Target, an HTH-type transcriptional regulator from Bacillota: MEEKVAQQIGDRVRQLRIKKGISLEGFASKSHISKLTLMKIEKGEGNPTLSVVWKIANGLGVPVASLLMVEEGIELSRKNQSLELASSDKQFIVEPMFQKNHYELYRGYLKPGAIYQSDPHPQGVLECVTVMTNELIVRIGDEAYHLLEHDGIRFNGDKIHLYENPTEELTVLHFVITYEGW

Starting minibinder: GLSEEELKRAREIIKKTVKEVKEKYPGKSQLEKFYIAVDRLAPELMKEGLMAIEFMQLLKEIKKALRE

Backbone model:
């Protein structure tokens, strides 16, 4: 097993457990894994099965993939190097810039008059939107927030929300979706 | 690591699951679809007795299938 992988898993498990205020004993009981095994895993020792890592992820309330992904160092994102994603009506075009364990960054193009409804993200996800060009209306529940060029809004992404371009010009946005550890 | 035979079987399971995730959750981000796909695949692949490092080899296959 790669030593770097075991250390990364252990560090993430320890960080999340401490953040939640859970003792090793309490987590062993909750995860159905022995305290000794958890100690070894958190120290980056041992070669855990997928089943053990799965139990840990469930006990922490995080996706198992968030414990297993290794982030790269310096990474560049250049325009036109990413696959574009389109809404079904093709009125909202999205370019992924970075997709990491803790966050995703996108550039979005919302055509004149377009309305895009986003499905809710998982609980604990925060979304930050900044307007790069033109204007945007963000609707969350019964509230509407009108953003001008360079304005931003941050909200809980676990609710249905809509983006609206009320103008006859293209709106360009950046979106950050953050995963705050469960 | 995984044998060629194990990797071939895993790829078939991955392709099927990723197709289903793409169809069911078209509005989710690529990362959200990846997490959903992994959560669905992990129980099926646990039957094979995989070590965590072996499953990590499959994470690249899952990401590749999602981009396609």
């Amino acid at each position: 097993m790669e030593e770097k992988v075991a250390q990364q898993i252990g560090d993430r498990v320890r960080q999340l457990r401490i953040k939640k205020g859970i003792s090793l004993e309490g987590f062993a009981s909750k995860s159905h894994i022995s305290k000794l095994t958890l100690m070894k895993i958190e120290k980056g020792e041992g070669n855990p099965t997928l089943s053990v890592v799965w139990k840990i992820a469930n006990g922490l309330g995080v996706p198992v993939a968030s414990l297993l992904m290794v982030e790269e160092g310096i990474e560049l994102s250049r325009k036109n190097q990413s696959l574009e994603l389109a809404s079904s009506d093709k009125q909202f075009i999205v370019e992924p810039m970075f997709q990491k364990n803790h966050y995703e960054l996108y550039r979005g193009y919302l055509k004149p008059g377009a309305i895009y409804q986003s499905d809710p993200h998982p609980q604990g996800v925060l979304e930050c939107v900044t307007v790069m060009t033109n204007e945007l209306i963000v609707r969350i529940g019964d509230e509407a927030y009108h953003l001008l060029e360079h304005d931003g809004i941050r909200f809980n992404g676990d609710k249905i929300h809509l983006y609206e371009n009320p103008t006859e010009e293209l709106t360009v946005l950046h979106f950050v979706i953050t995963y705050e550890g469960w | 690591g995984l044998s060629e035979e194990e990797l071939k079987r895993a790829r078939e399971i991955i392709k099927k699951t990723v197709k289903e995730v793409k169809e069911k959750y078209p509005g989710k981000s690529q990362l959200e679809k990846f997490y959903i796909a992994v959560d669905r695949l992990a129980p099926e692949l646990m039957k094979e007795g995989l070590m965590a490092i072996e499953f990590m080899q499959l994470l690249k296959e899952i990401k590749k299938a999602l981009r396609e």

All structures and binding effects described here were predicted by computation, and none was measured in a laboratory.

## Step 1: positions 39, 52, 55 and 59

The starting design was the first template, the best design so far on which mutations were made. Changing D to L at position 39, A to L at 52, F to W at 55 and L to F at 59 made the modelled interface deteriorate. In the template, D39 lay against target W54, A52 shared a backbone hydrogen bond with target P48, and F55 and L59 touched target L68. The variant could not be placed reliably. Several larger side chains together may have crowded the interface.

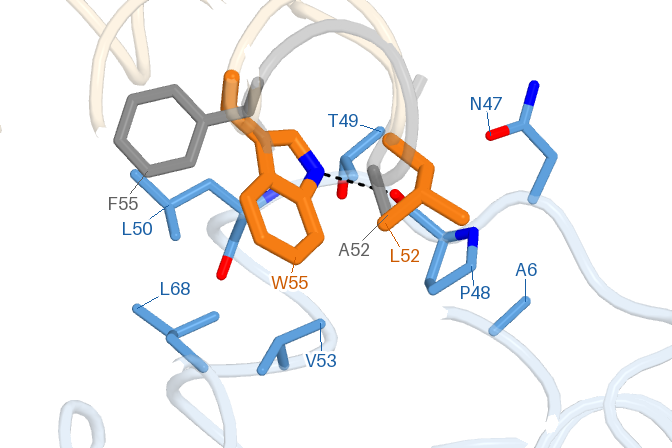
A to L at 52 and F to W at 55 near target P48, L50 and L68, with old side chains gray, new ones orange and target residues blue. Each close-up shows one of several predicted models, with close polar atoms joined by dashes; the text goes by what most predictions agree on, which may be fewer bonds.

## Step 2: positions 38, 39, 52 and 56

With V to I at position 38, D to E at 39, A to L at 52 and M to I at 56, the binder was predicted to bind more tightly. On the binder's second helix, I38 reached beyond target A65 to L68 and M69. The longer E39 left target W54 and hydrogen-bonded to the backbone of target V64 and A65, a good match for a carboxylate.

On the third helix, L52 kept its backbone bond, added one to target N47 and nestled against target I9, P48 and V53. I56 gave up target L68 but met E2, V5, A6 and I9. Fuller nonpolar contact and the new hydrogen bonds plausibly shared the credit. All four mutations entered the template.

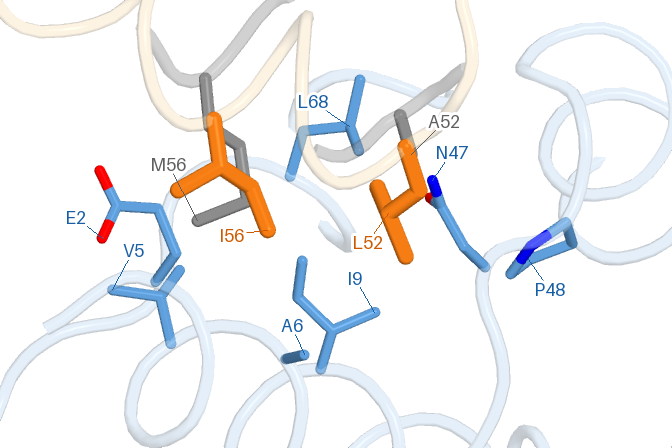
A to L at 52 and M to I at 56, with target V5, I9, N47 and P48.

## Step 3: positions 42 and 55

A to P at position 42, paired with F to L at 55, left the binder far less likely to bind, by the model. A42 had rested on target W54, and F55 on target L50 and L68. No dependable pose emerged. Proline lacks the amide hydrogen that a helix uses, so a distorted second helix was one possible cause.

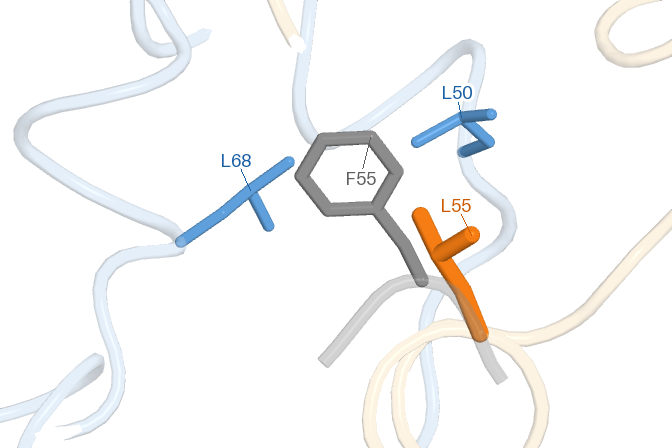
F to L at 55, with target L50 and L68.

## Step 4: positions 32 and 38

The modelled interface deteriorated after E to G at position 32 and I to T at 38. Glycine lost the contacts that E32 had made with target P122 and Y179. The smaller, more polar T38 kept target A65 but no longer reached L68 or M69, and binder E39 lost its hydrogen bond to target A65. A few contacts formed elsewhere, apparently too little to compensate.

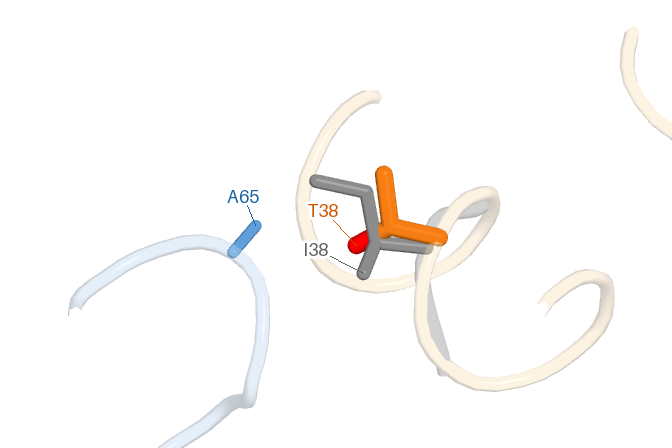
I to T at 38 beside target A65, with the old binder laid onto the new pose.

## Step 5: positions 38, 39, 50 and 52

This step combined I to Q at position 38, E to T at 39, L to M at 50 and L to K at 52, and binding was predicted to weaken. The variant's placement was uncertain. Polar groups replaced I38 and L52, which had faced largely nonpolar target surface, and threonine was probably too short for the backbone bonds of E39. The effect of M50, in the loop before the third helix, could not be separated.

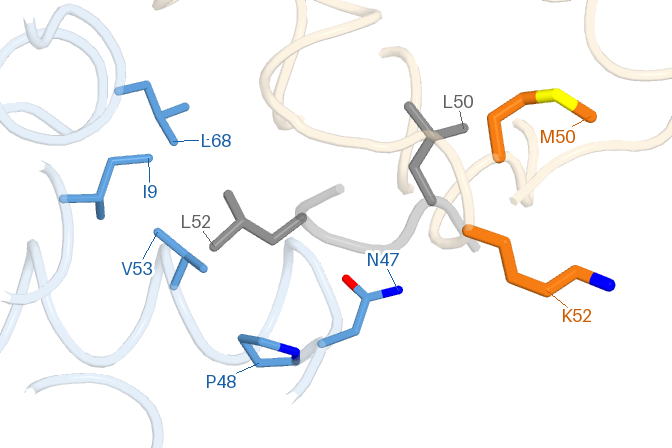
L to K at 52 and L to M at 50, laid onto the template's pose, with target I9, P48 and V53.

## Step 6: positions 34 and 55

F to Y at position 34 and F to L at 55 left the modelled interface essentially unchanged. Y34 stayed against target M69 and added a hydrogen bond to the backbone of target L68. L55 touched target L50 and L68, just as phenylalanine had. Leucine thus seemed tolerable here, which pointed toward the proline as the main problem in step 3. Neither mutation was kept.

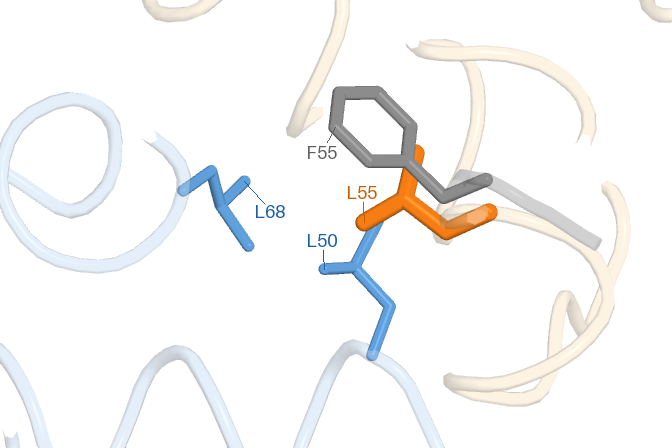
F to L at 55 beside target L50 and L68.

## Step 7: positions 34, 38, 52 and 60

The model judged binding less likely with F to N at position 34, I to L at 38, L to V at 52 and K to A at 60. It found no convincing arrangement for the complex. The mutations removed a ring from beside target M69, reshaped the side chain facing target A65, shortened the one facing target I9 and V53, and trimmed the lysine that had touched target M1. Together they may have loosened the fit of both helices.

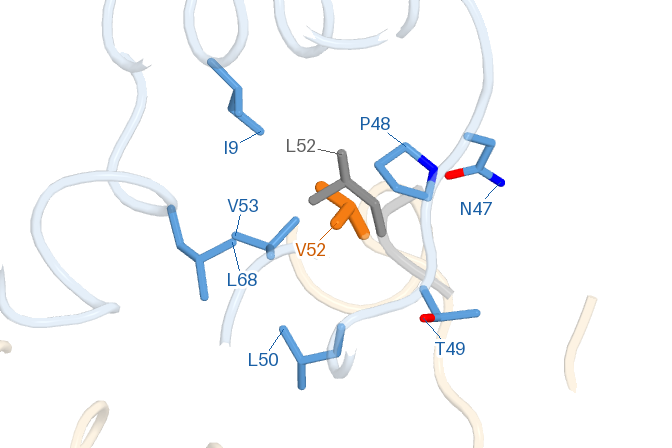
L to V at 52, with target I9, P48 and V53.

## Step 8: positions 29 and 53

Predicted binding held roughly steady with S to H at position 29 and I to N at 53. H29 lost the serine's hydrogen bonds to target E104 and Y179. N53 lost contact with target E2 but kept the bond to target N47, which came from the binder's backbone and needed no particular side chain. The lost contacts appeared to matter little, and the template stayed as it was.

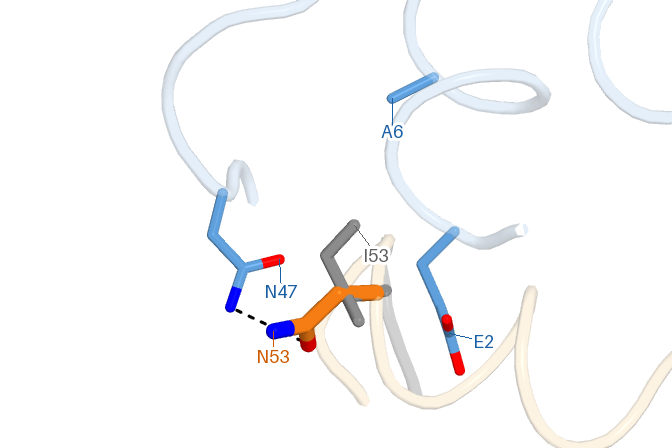
I to N at 53, with target E2, A6 and N47.

## Step 9: positions 52 and 57

After L to W at position 52 and Q to E at 57, the binder was predicted to bind more weakly. With no trustworthy pose, the cause remained open. Tryptophan may have been too bulky for the space among target I9, P48 and V53, while E57 put a negative charge where glutamine had touched the acidic target E2.

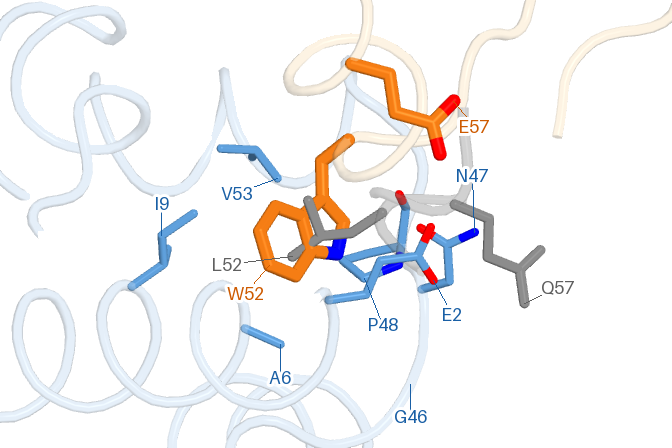
L to W at 52 and Q to E at 57, with target E2, I9, P48 and V53.

## Step 10: positions 34, 38, 57 and 67

F to I at position 34, I to K at 38, Q to L at 57 and R to F at 67 made the modelled interface deteriorate sharply. The binder had no well-defined placement. K38 brought a charge to the nonpolar patch of target A65, L68 and M69, a likely liability. The variant also gave up the ring at 34, the glutamine beside target E2 and the arginine that had hydrogen-bonded to target Q99.

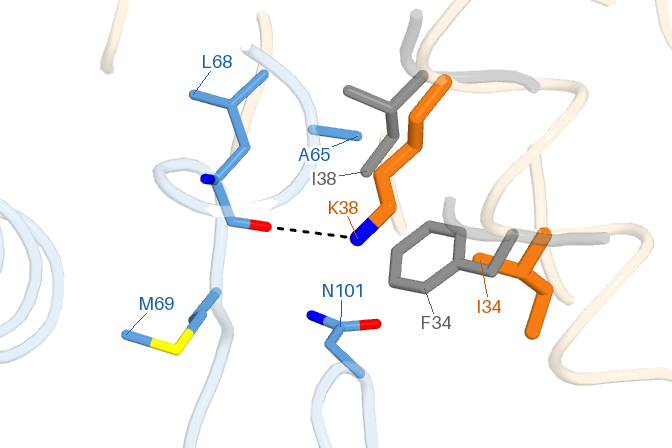
I to K at 38 and F to I at 34, with target A65, L68 and M69.

## Step 11: positions 35 and 42

Y to K at position 35 and A to V at 42 made the binder far more likely to bind, by the model. V42 kept target W54 and also reached V64, suggesting that its branched side chain filled nonpolar space left open by alanine. K35 touched only target M69, whereas tyrosine had also covered P63 and A65, and binder S29 and L31 lost their contacts with target Y179. The contacts alone did not explain so large a gain. Both mutations were carried into the template.

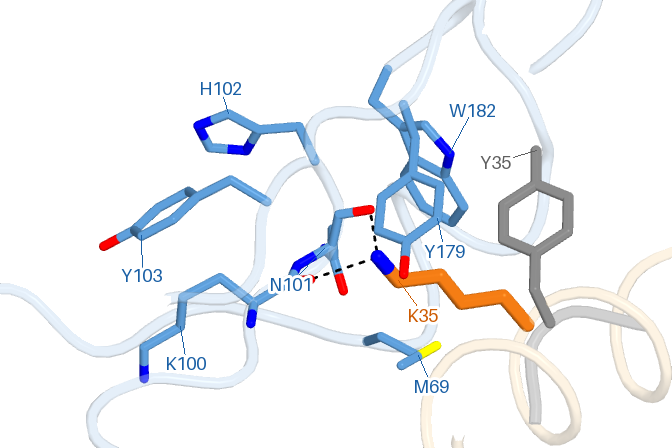
Y to K at 35, with target M69, K100 and N101.

## Step 12: positions 29, 32, 35 and 45

Weaker binding was predicted for S to E at position 29, E to Q at 32, K to M at 35 and L to V at 45. S29 no longer had a stable partner, but E29 sat close to target E104, where like charges could repel. M35 added contact with target A65. Position 32 stayed out of steady contact, and V45, like leucine, only grazed target L50. Repulsion and the loss of the lysine were both possible causes.

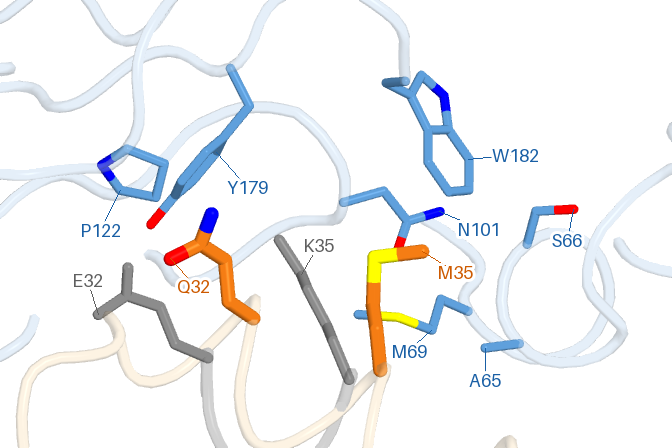
K to M at 35 and E to Q at 32, with target A65, M69 and P122.

## Step 13: positions 45 and 50

The modelled interface deteriorated greatly with L to I at position 45 and L to R at 50. I45 made fuller contact with target L50 than leucine had. Binder R50 kept the backbone hydrogen bond to that same target leucine but lost the nonpolar contact with it. A new salt bridge between binder K63 and target E72 did not rescue the design. A charged side chain at 50 probably suited this greasy spot poorly.

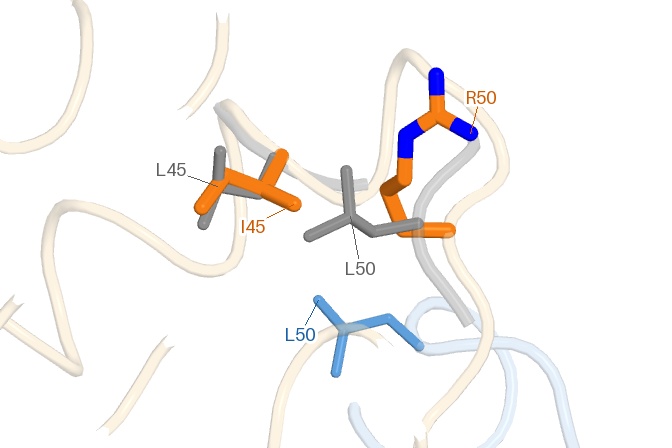
L to R at 50 and L to I at 45 near target L50, with the old binder laid onto the new pose.

## Step 14: positions 38, 39, 45 and 53

With I to A at position 38, E to Q at 39, L to A at 45 and I to V at 53, the binder was predicted to bind much more weakly. A38 lost target L68 and M69 and scarcely reached A65. Q39 retained the hydrogen bonds to the target backbone, though without the charge. A45 still only brushed target L50, and V53 lost target E2. As in step 4, shrinking position 38 stripped away nonpolar contact, a likely part of the decline.

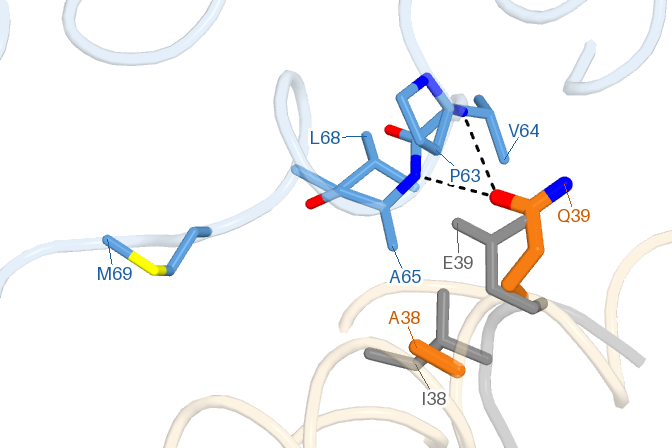
E to Q at 39 and I to A at 38, with target V64, A65, L68 and M69.

## Step 15: positions 35 and 56

K to Y at position 35 and I to M at 56 restored two starting residues, and the model rated binding less likely. Y35 regained target P63 and A65. M56 kept target V5 and I9 but traded E2 and A6 for L68. Wider contact at 35 again came with a poorer result, although the change at 56 could have been responsible.

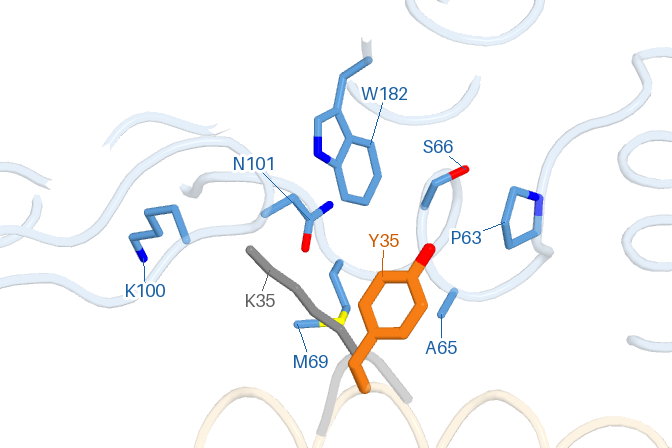
K to Y at 35, with target P63, A65 and M69.

## Step 16: positions 55 and 57

F to R at position 55 and Q to R at 57 caused a large deterioration of the modelled interface. R55 hydrogen-bonded to the backbone of target L68 but lost target L50, and R57 found no lasting partner, not even target E2. The binder shifted, and its loop lost the backbone bond to target L50. Since leucine had been tolerated at 55, the site seemed to favor a nonpolar side chain of moderate size.

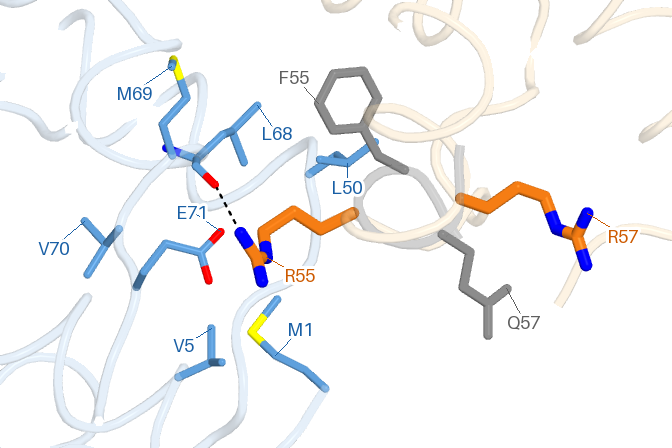
F to R at 55 and Q to R at 57 near target V5, L50 and L68, with the old binder laid onto the new pose.

## Step 17: positions 35, 46, 50 and 51

The binder became much less likely to bind, by the model, with K to Y at position 35, M to E at 46, L to V at 50 and M to D at 51. Y35 spread over target P63, A65, M69 and W182. E46 gained a hydrogen bond to the backbone of target S51 but lost W54. V50 lost its backbone bond and hardly met target L50, while D51 let go of target N47 and T49. The pose moved, and binder E39 lost target A65. Shorter or acidic residues in and beside the loop had probably undone its fit.

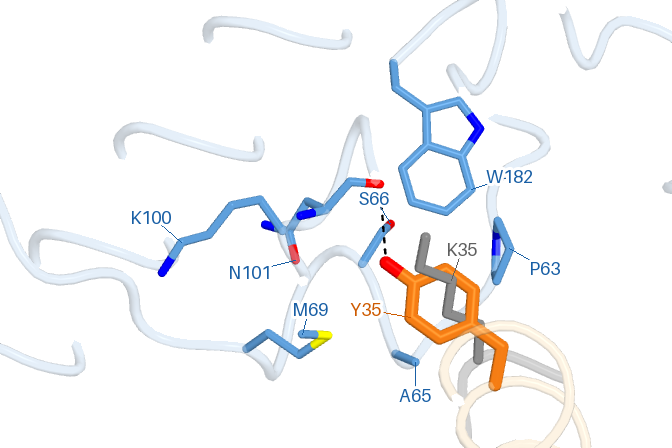
K to Y at 35, with target P63, A65, M69 and W182.

## Step 18: positions 43 and 50

P to V at position 43 and L to M at 50 improved the modelled interface. V43 touched target W54 more lightly than proline had, and M50 preserved both the backbone bond and the nonpolar contact with target L50. Nearby, binder M51 gained target P48, and binder E54 hydrogen-bonded to target N47. Removing a helical proline or adding a flexible methionine may have let the loop settle better. Both mutations were kept.

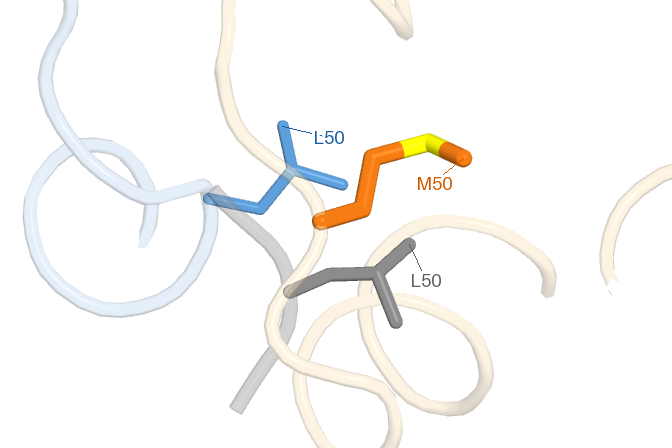
L to M at binder position 50, beside target L50.

## The resulting design

The best design overall came from step 18: GLSEEELKRAREIIKKTVKEVKEKYPGKSQLEKFKIAIERLVVELMKEGMMLIEFIQLLKEIKKALRE

It carried K35, I38, E39, V42, V43, M50, L52 and I56 from steps 2, 11 and 18. Its interface was modelled with confidence, and it was predicted to bind far more tightly than the starting design.

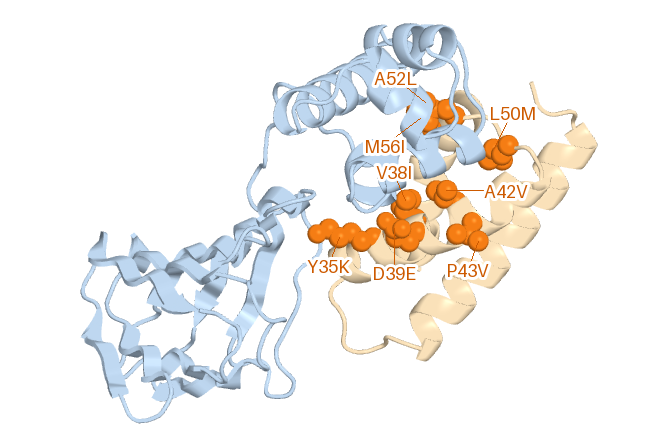
The final complex, with the target pale blue, the binder pale orange and side chains that differ from the start as orange spheres.

## What the predictions favored

Because mutations always came in groups, these preferences were inferences. On the second helix, the predictions favored isoleucine at 38 against target A65 and L68, glutamate at 39 bonded to the backbone of target V64 and A65, and valine at 42 and methionine at 46 against target W54. Lysine at 35 and valine at 43 also belonged to improved designs, for less clear reasons.

In the loop and third helix, they favored backbone hydrogen bonds to target N47, P48 and L50, surrounded by nonpolar side chains: methionine or leucine at 50, methionine at 51, leucine at 52, phenylalanine or leucine at 55, and isoleucine at 56 against target V5 and I9.

The features to avoid, by the model, were charges at 38, 46, 50, 51, 52 and 55, small side chains at 38, tryptophan at 52 or 55, proline at 42, and acidic groups beside target E2 or E104.